Fitting a nanobody to a DUF4440 domain-containing protein

A surface rich in alanine and glycine gives a binder little to grip. On this DUF4440 domain-containing protein, the site ran along just such a helical stretch, with leucines, a tryptophan and charged side chains nearby. A nanobody had to cover the nonpolar ground while accommodating the charges around it.

Target sequence: MDITAEHEVHHLHDKLQAWFRADVGADALDDLMAHFCADFSMVGIAGRRLDRNAVQALFAGGHGARPGLQISIEAVQAVDALSPLAVLRYREGHSLDGGRPTWRESLAVLRQEQGRWRWLALHEVPMA

Starting nanobody: EVQLVESGGGLVKPGGSLRLSCAASGFTFSSYAMAWFRQAPGKEREFVSAITRGGITFYVDSVKGRFTISRDNAKNSLYLQMNSLRAEDTAVYYCAAIDHLGRRNLGPKYWGQGTLVTVSS

Folding the sequences together gives this model.
Amino acid sequence: MDITAEHEVHHLHDKLQAWFRADVGADALDDLMAHFCADFSMVGIAGRRLDRNAVQALFAGGHGARPGLQISIEAVQAVDALSPLAVLRYREGHSLDGGRPTWRESLAVLRQEQGRWRWLALHEVPMA
Amino acid sequence: EVQLVESGGGLVKPGGSLRLSCAASGFTFSSYAMAWFRQAPGKEREFVSAITRGGITFYVDSVKGRFTISRDNAKNSLYLQMNSLRAEDTAVYYCAAIDHLGRRNLGPKYWGQGTLVTVSS
Repeated sequence: MDITAEHEVHHLHDKLQAWFRADVGADALDDLMAHFCADFSMVGIAGRRLDRNAVQALFAGGHGARPGLQISIEAVQAVDALSPLAVLRYREGHSLDGGRPTWRESLAVLRQEQGRWRWLALHEVPMA
Repeated sequence: EVQLVESGGGLVKPGGSLRLSCAASGFTFSSYAMAWFRQAPGKEREFVSAITRGGITFYVDSVKGRFTISRDNAKNSLYLQMNSLRAEDTAVYYCAAIDHLGRRNLGPKYWGQGTLVTVSS
């Protein structure tokens, strides 16, 4: 049964929330990294390019670093989808301990590999 | 000015050991997770190991059981003890400070210039 690319956007961010909160143990890093293509890259809200190895370092260094983190995913929209690729836009909000969230807009490219959607590219832009 | 300065690289035979150090200045070292990366000739830079502010450690599978990352916050220093070295460990090793606390700054923020490790007969 195929999981949709839109479901994968939500699924990864549920795992990221759990990871940064330390709701899962440090041994879950490999499971988290399995969501990303071998050739994954992104540009985060600071404007810096991160390849998959830099993202792994970010996750490793960030385990439990944000214990009150809440991630909200909104407005997931397929821009286009032609197997094995899907291009999606979505809005991502981060709040800490129920505070006022900060938001970013994202454009993501996912690629279907071995029956699952994996992240190939991600660009994030901060929202005012 | 922020600086990360690696040292301890050199030539070592297979099966040997080497200890890398990274001296940090210009920022609050104890507030950052720290990591080692390496780049072999002709290859992309790859993650090797990380240590959180609280001392939790992570390793790529290829170095687990052979490498040990540690930090000394009083000395603003990061270390990598490398044992049972193999030819495939040959690379320039880089120290990095990981920003994961700011809502706008994620990932490696500061980098060192690297130290060369050569494992060869």

All structures and binding changes here were computed, not measured. At the start, the binder's framework residues F37 and F47 lay against target N53 and A57, its CDR2 loop reached target W19, and its CDR3 loop spanned target residues from I45 to A65. Each candidate was made from the baseline, the best design up to that point, and compared with it. Swaps always name binder residues.

The first candidate was G102S+R104D, in CDR3. Binder G102 had no stable contact, while binder R104 rested on target I45. Carrying both swaps, the nanobody was predicted to bind much more strongly, and it became the baseline. S102 also lacked a stable contact and D104 stayed on I45, so the contacts did not explain the gain.

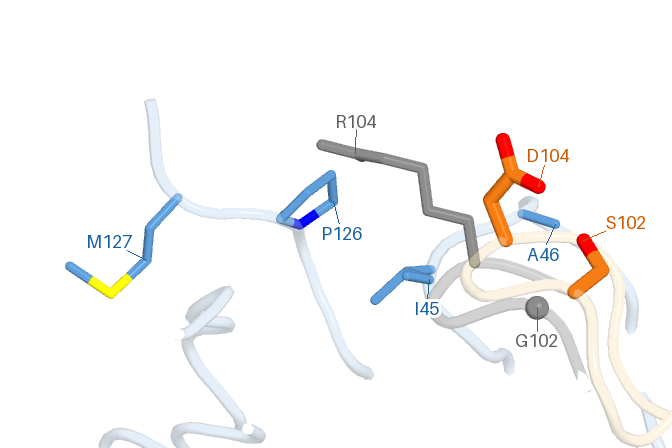
G102S+R104D is shown near target I45 and A46, with old side chains in gray, new ones in orange and target residues in blue. Dashes in these pictures mark polar contacts in a single prediction; only those that persist from model to model count as bonds in the text.

N105D+L106P changed an asparagine that hydrogen-bonded to target R48, and a leucine that touched target L58 and bonded to R48 through its backbone. Modelled in the complex, this variant seemed a stronger binder and was carried forward. D105 formed a salt bridge with R48 and touched target A46, while P106 kept the leucine's contacts. Charge pairing, a stiffer loop or both may have helped.

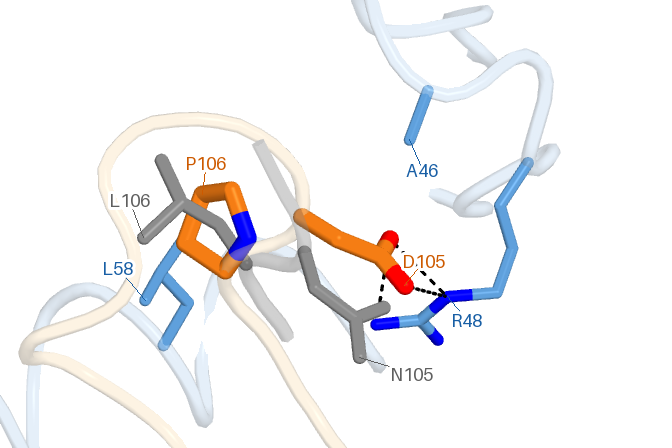
N105D+L106P is shown with target A46, R48 and L58.

T52Y+D105W put aromatic rings in place of that aspartate and a CDR2 threonine lying on target G61. Once both were in the sequence, predicted affinity was far lower. No reliable bound arrangement emerged, leaving added bulk and lost charge as possible causes.

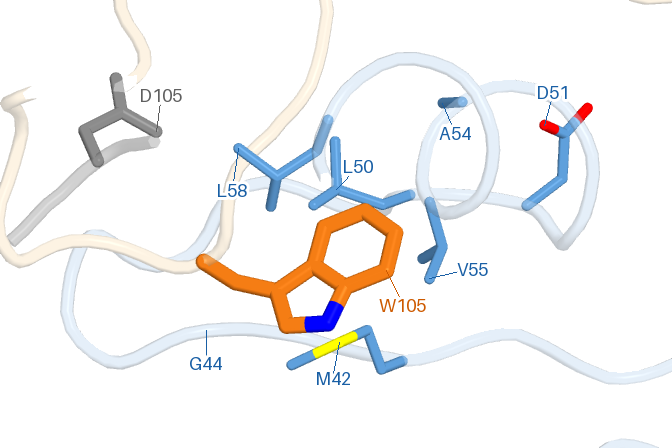
D105W is overlaid on the baseline pose near target L50, D51 and L58.

D105Q+P108D moved the negative charge along CDR3, from the partner of target R48 to a proline that touched target A54 and made a backbone hydrogen bond to R48. Under these swaps, computed affinity fell sharply. D108 now paired with R48, but Q105 only grazed target L58, and binder F37 and F47 lost contacts with target N53. A salt bridge from this new position apparently could not compensate.

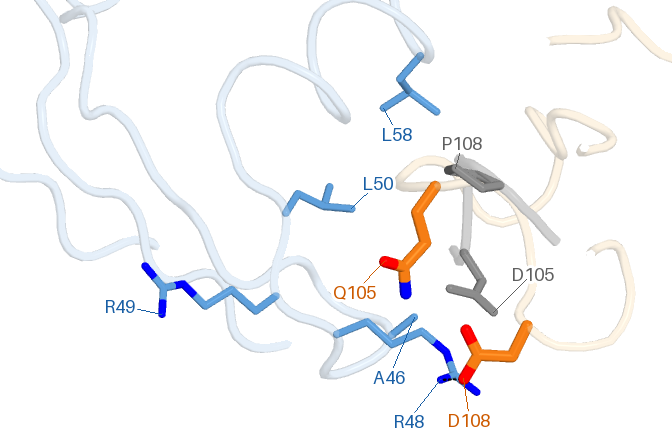
D105Q+P108D is shown near target R48 and L58, with the old binder overlaid on the new pose.

F58W+G107S enlarged a CDR2 phenylalanine nestled among target W19, A26, L29 and A60, and a CDR3 glycine that skimmed target R48 and L58. What the pair produced was much weaker predicted binding. The complex could not be modelled with confidence, though crowding at either site was plausible.

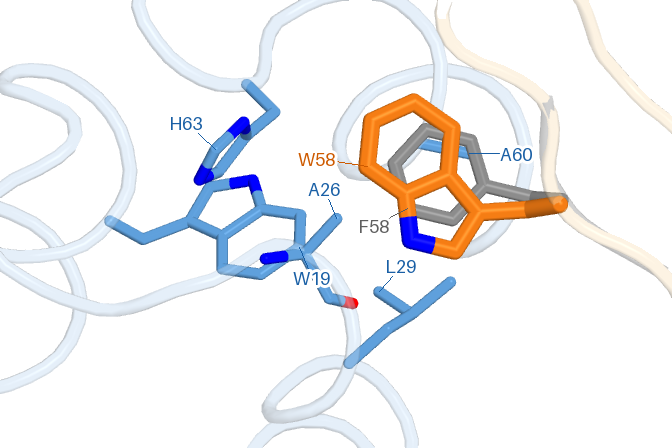
F58W is overlaid on the baseline pose among target W19, A26, L29 and A60.

T52W+F58W placed tryptophans at the CDR2 positions facing target G61 and the W19 patch. With them, the nanobody was expected to be a far weaker binder. It had no dependable placement on the target, perhaps because the large rings did not fit.

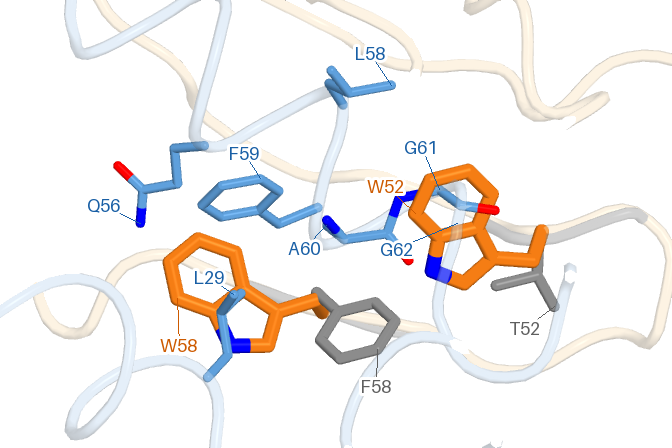
T52W+F58W is overlaid on the baseline pose near target L29, A60 and G61.

P108D alone replaced the proline beside target A54 and R48. In the model, this variant appeared much weaker as a binder. There was no trustworthy pose to inspect, but the swap was costly even with binder D105 present. A charged group may have been a poor match for the alanine's methyl.

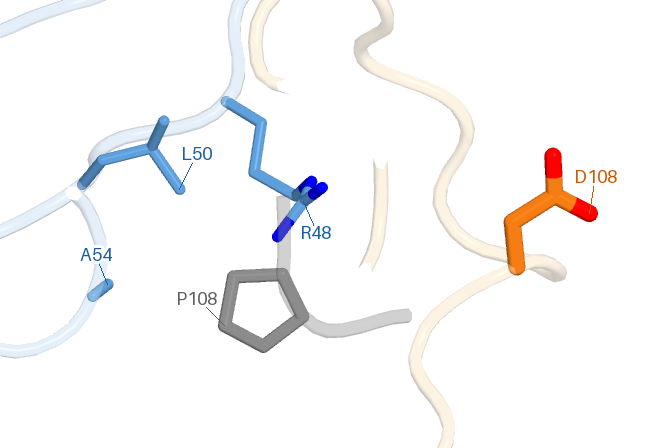
P108D is overlaid on the baseline pose beside target R48, L50 and A54.

I98D+P106D introduced acids where the isoleucine covered target A57 and the proline covered target L58. With these in place, expected affinity was far lower. D98 hardly reached L58, D106 hydrogen-bonded to the backbone of target A46, and framework contacts with target N53 and A54 were lost. Carboxylates are costly to strip of water, which probably made them unsuitable over this nonpolar stretch.

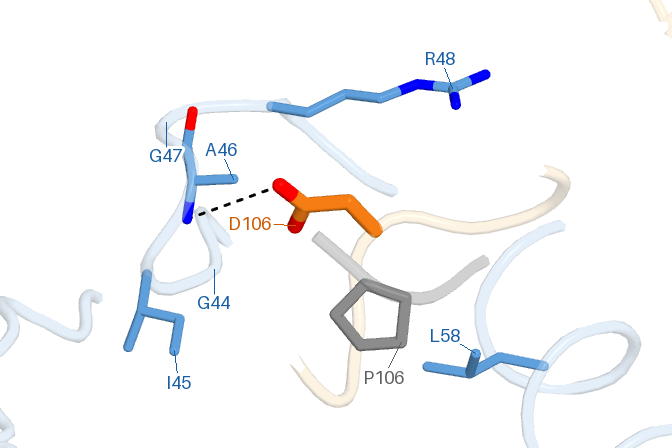
P106D is shown with target A46, R48 and L58.

F58W was then tried alone, at the phenylalanine facing target W19, A26, L29 and A60. Modelled affinity dropped steeply. Tryptophan kept those neighbors, reached target H63 and hydrogen-bonded to the A26 backbone, but binder F37 came off target A54. The larger ring may have gained local contacts at the expense of the overall fit.

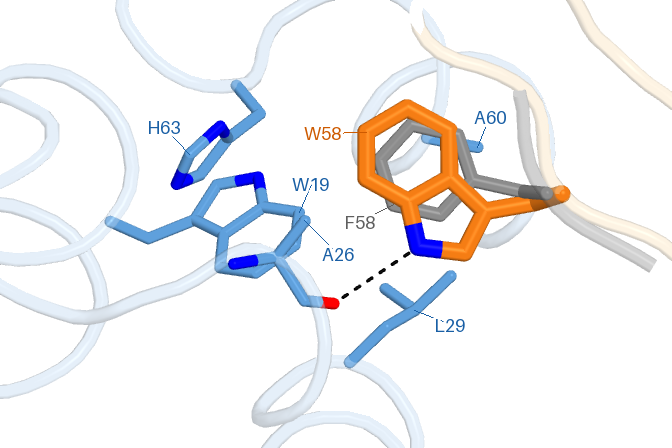
F58W is shown among target W19, A26, L29, A60 and H63.

D105Y exchanged the aspartate that touched target A46 and paired with target R48. The result was much weaker computed binding. Tyrosine only brushed those residues, and binder S102, D104 and P106 lost contacts too. The salt bridge had probably helped hold the surrounding loop in place.

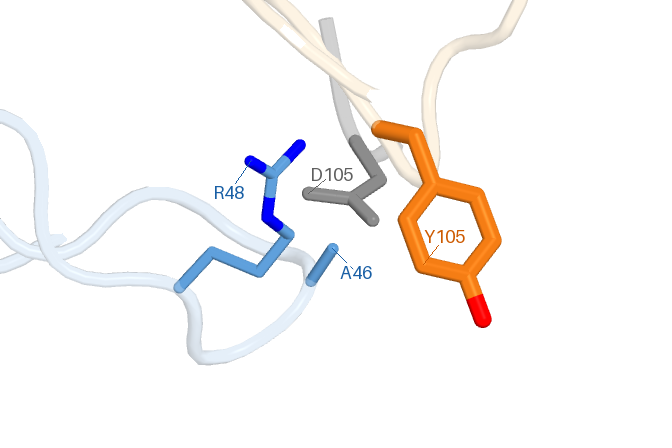
D105Y is shown beside target A46 and R48.

I56T+G107F altered lightly engaged residues, a CDR2 isoleucine near target A26 and the glycine near target R48 and L58. Carrying the pair, the nanobody was predicted to bind far more weakly. T56 remained peripheral and F107 leaned on R48, but binder P106 lost its bond to R48 and framework contacts with target N53 thinned. The new ring may have wedged the surfaces apart.

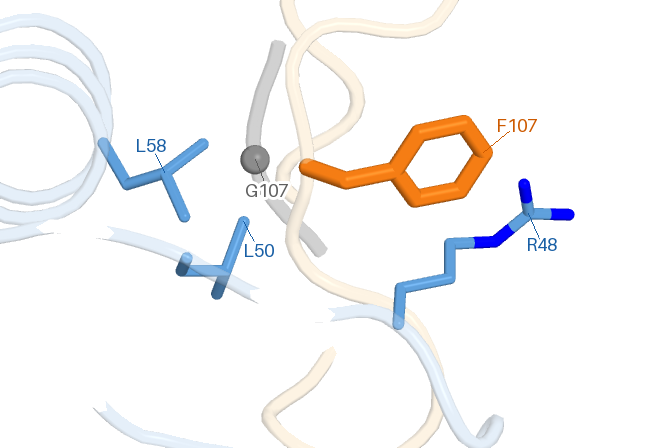
G107F is shown with target R48, L50 and L58.

S102E+R103S replaced a serine whose backbone now bonded to target R66 and an arginine resting on target T102. The modelled variant seemed about the same as a binder, and the baseline stayed. E102 gained a salt bridge to R66, while S103 made little contact and binder H100 left target G61 and G62. Gains and losses may have cancelled.

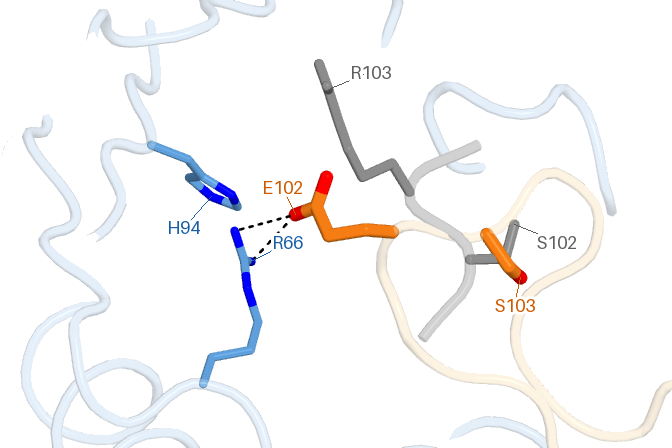
S102E+R103S is shown near target R66 and H94, with the old binder overlaid on the new pose.

T52Q+G107M lengthened the threonine on target G61 and the glycine near target R48 and L58. Once both were present, predicted affinity was much lower. Q52 bonded to the backbone of target A60 and H63, and M107 pressed against R48 and L58. However, R48 lost its salt bridge to binder D105 and its hydrogen bond to binder P106, which likely outweighed the additions.

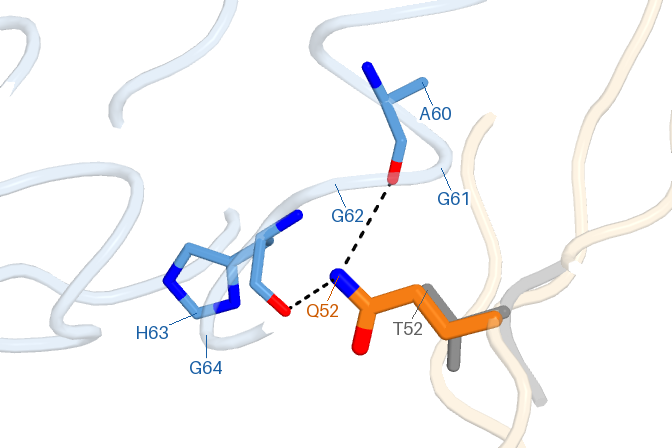
T52Q is shown with target A60, G61 and H63.

L101E changed a CDR3 leucine in glancing contact with target A65 and R66. Under this swap, computed affinity hardly moved, and it was not kept. The glutamate only skimmed R66 and formed no salt bridge, suggesting that an opposite charge nearby was not enough.

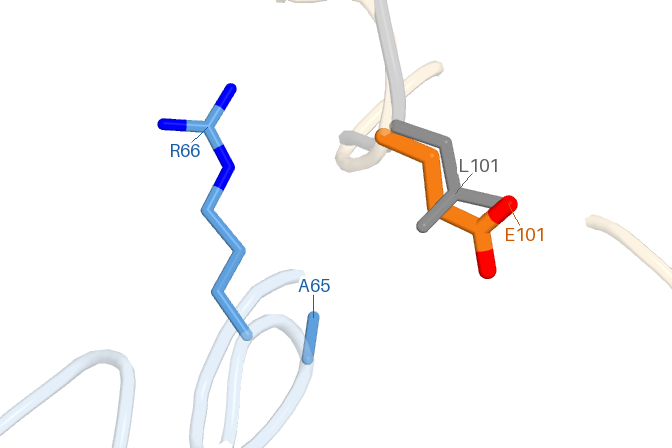
L101E is shown near target A65 and R66.

D105V put a compact nonpolar side chain in place of the acid beside target A46 and R48. It produced far weaker predicted binding. Valine still touched R48 but could not pair with its charge, and binder S102 lost its bond to target R66. Together with D105Y, this pointed to charge mattering more than size here.

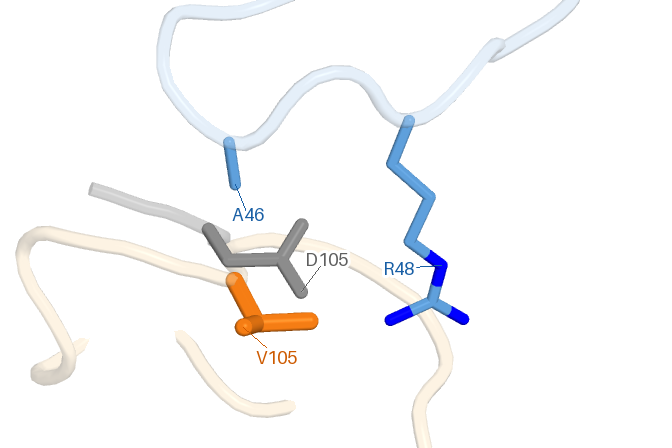
D105V is shown beside target A46 and R48.

H100V replaced the CDR3 histidine lying across target G61, G62 and A65. With valine there, the nanobody was expected to be a stronger binder, and it became the baseline. V100 touched the same residues. A small hydrophobic group probably suited this glycine and alanine surface better than a polar ring did.

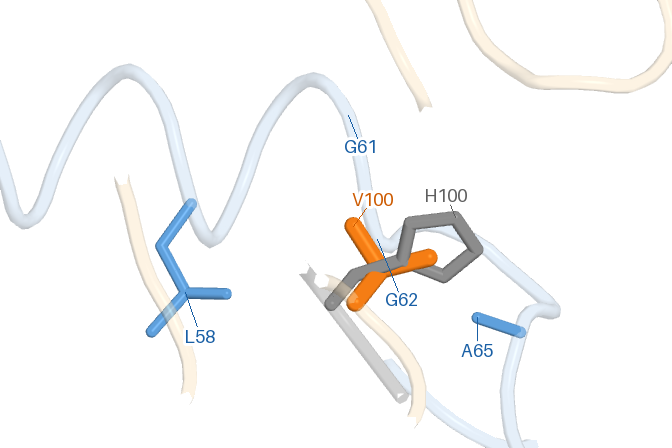
H100V is shown with target G61, G62 and A65.

R103N+P108Q changed the arginine on target T102 and the proline on target A54. Modelled with the target, the variant seemed little different in binding and was not adopted. N103 hydrogen-bonded to target R66, H94 and T102, and Q108 kept the proline's contacts and bonded to the A54 backbone. Binder P106 lost its bond to target R48, possibly offsetting those gains.

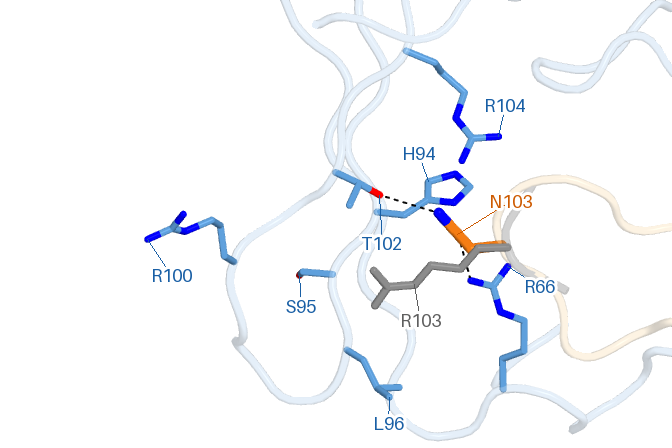
R103N is shown with target R66, H94, T102 and R104.

F58Y+G107Y placed tyrosines at the phenylalanine on the target's W19 patch and the glycine near target R48. With both in the sequence, predicted affinity was far lower. Y58 hydrogen-bonded to target D30 and Q56 but left target W19 and A26, while Y107 lay against R48. Lost nonpolar packing or crowding in CDR3 could have been responsible.

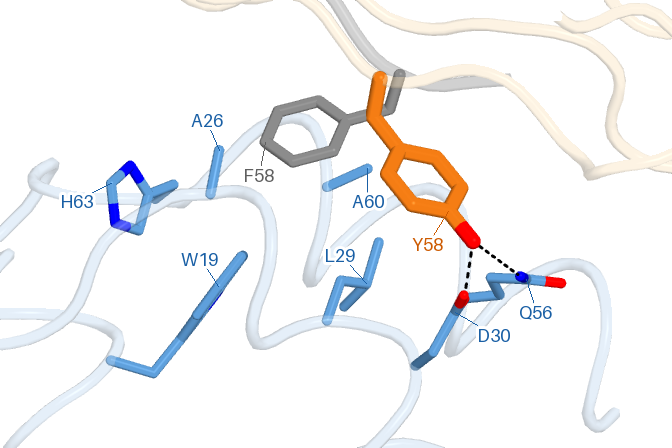
F58Y is shown with target W19, L29, D30 and Q56.

The best design overall carried H100V+G102S+R104D+N105D+L106P. It had a confidently modelled interface and was predicted to bind far better than the start.

Final sequence: EVQLVESGGGLVKPGGSLRLSCAASGFTFSSYAMAWFRQAPGKEREFVSAITRGGITFYVDSVKGRFTISRDNAKNSLYLQMNSLRAEDTAVYYCAAIDVLSRDDPGPKYWGQGTLVTVSS

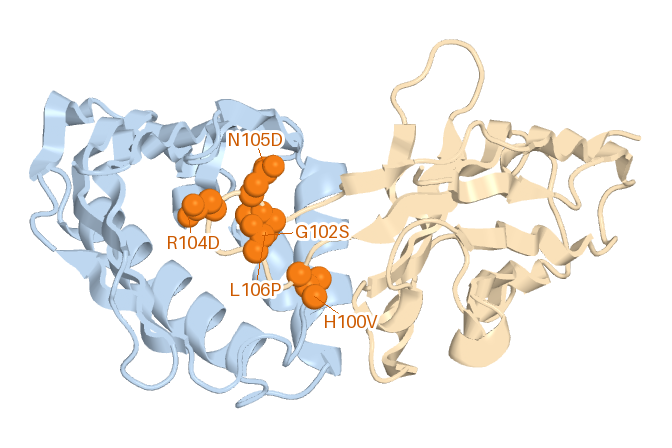
The final complex is shown with the target in pale blue, the binder in pale orange and side chains that differ from the start as orange spheres.

The predictions favored a binder that covered the target's helical face with close-fitting nonpolar groups: F37 and F47 around target N53 and A57, I98 and P106 on target L58, and valine at binder position 100 over target G61 and G62. At binder position 58, phenylalanine suited the target's W19 patch better than tryptophan. The clearest polar preference was aspartate at binder position 105, paired with target R48 alongside backbone hydrogen bonds from binder P106 and P108. Binder S102 and D104 were favored together, and P106 together with D105, so their separate shares remained unknown.

Binder positions 101 to 103 tolerated the later swaps tried, as did position 108 with glutamine in one pair. The predictions argued against removing the charge at 105, placing aspartate at 108, or placing it at 98 and 106 together. Larger residues at binder T52 and G107 also fared poorly, though always alongside another swap. Extra contacts brought no predicted benefit when they disturbed the existing hold on target R48 or N53.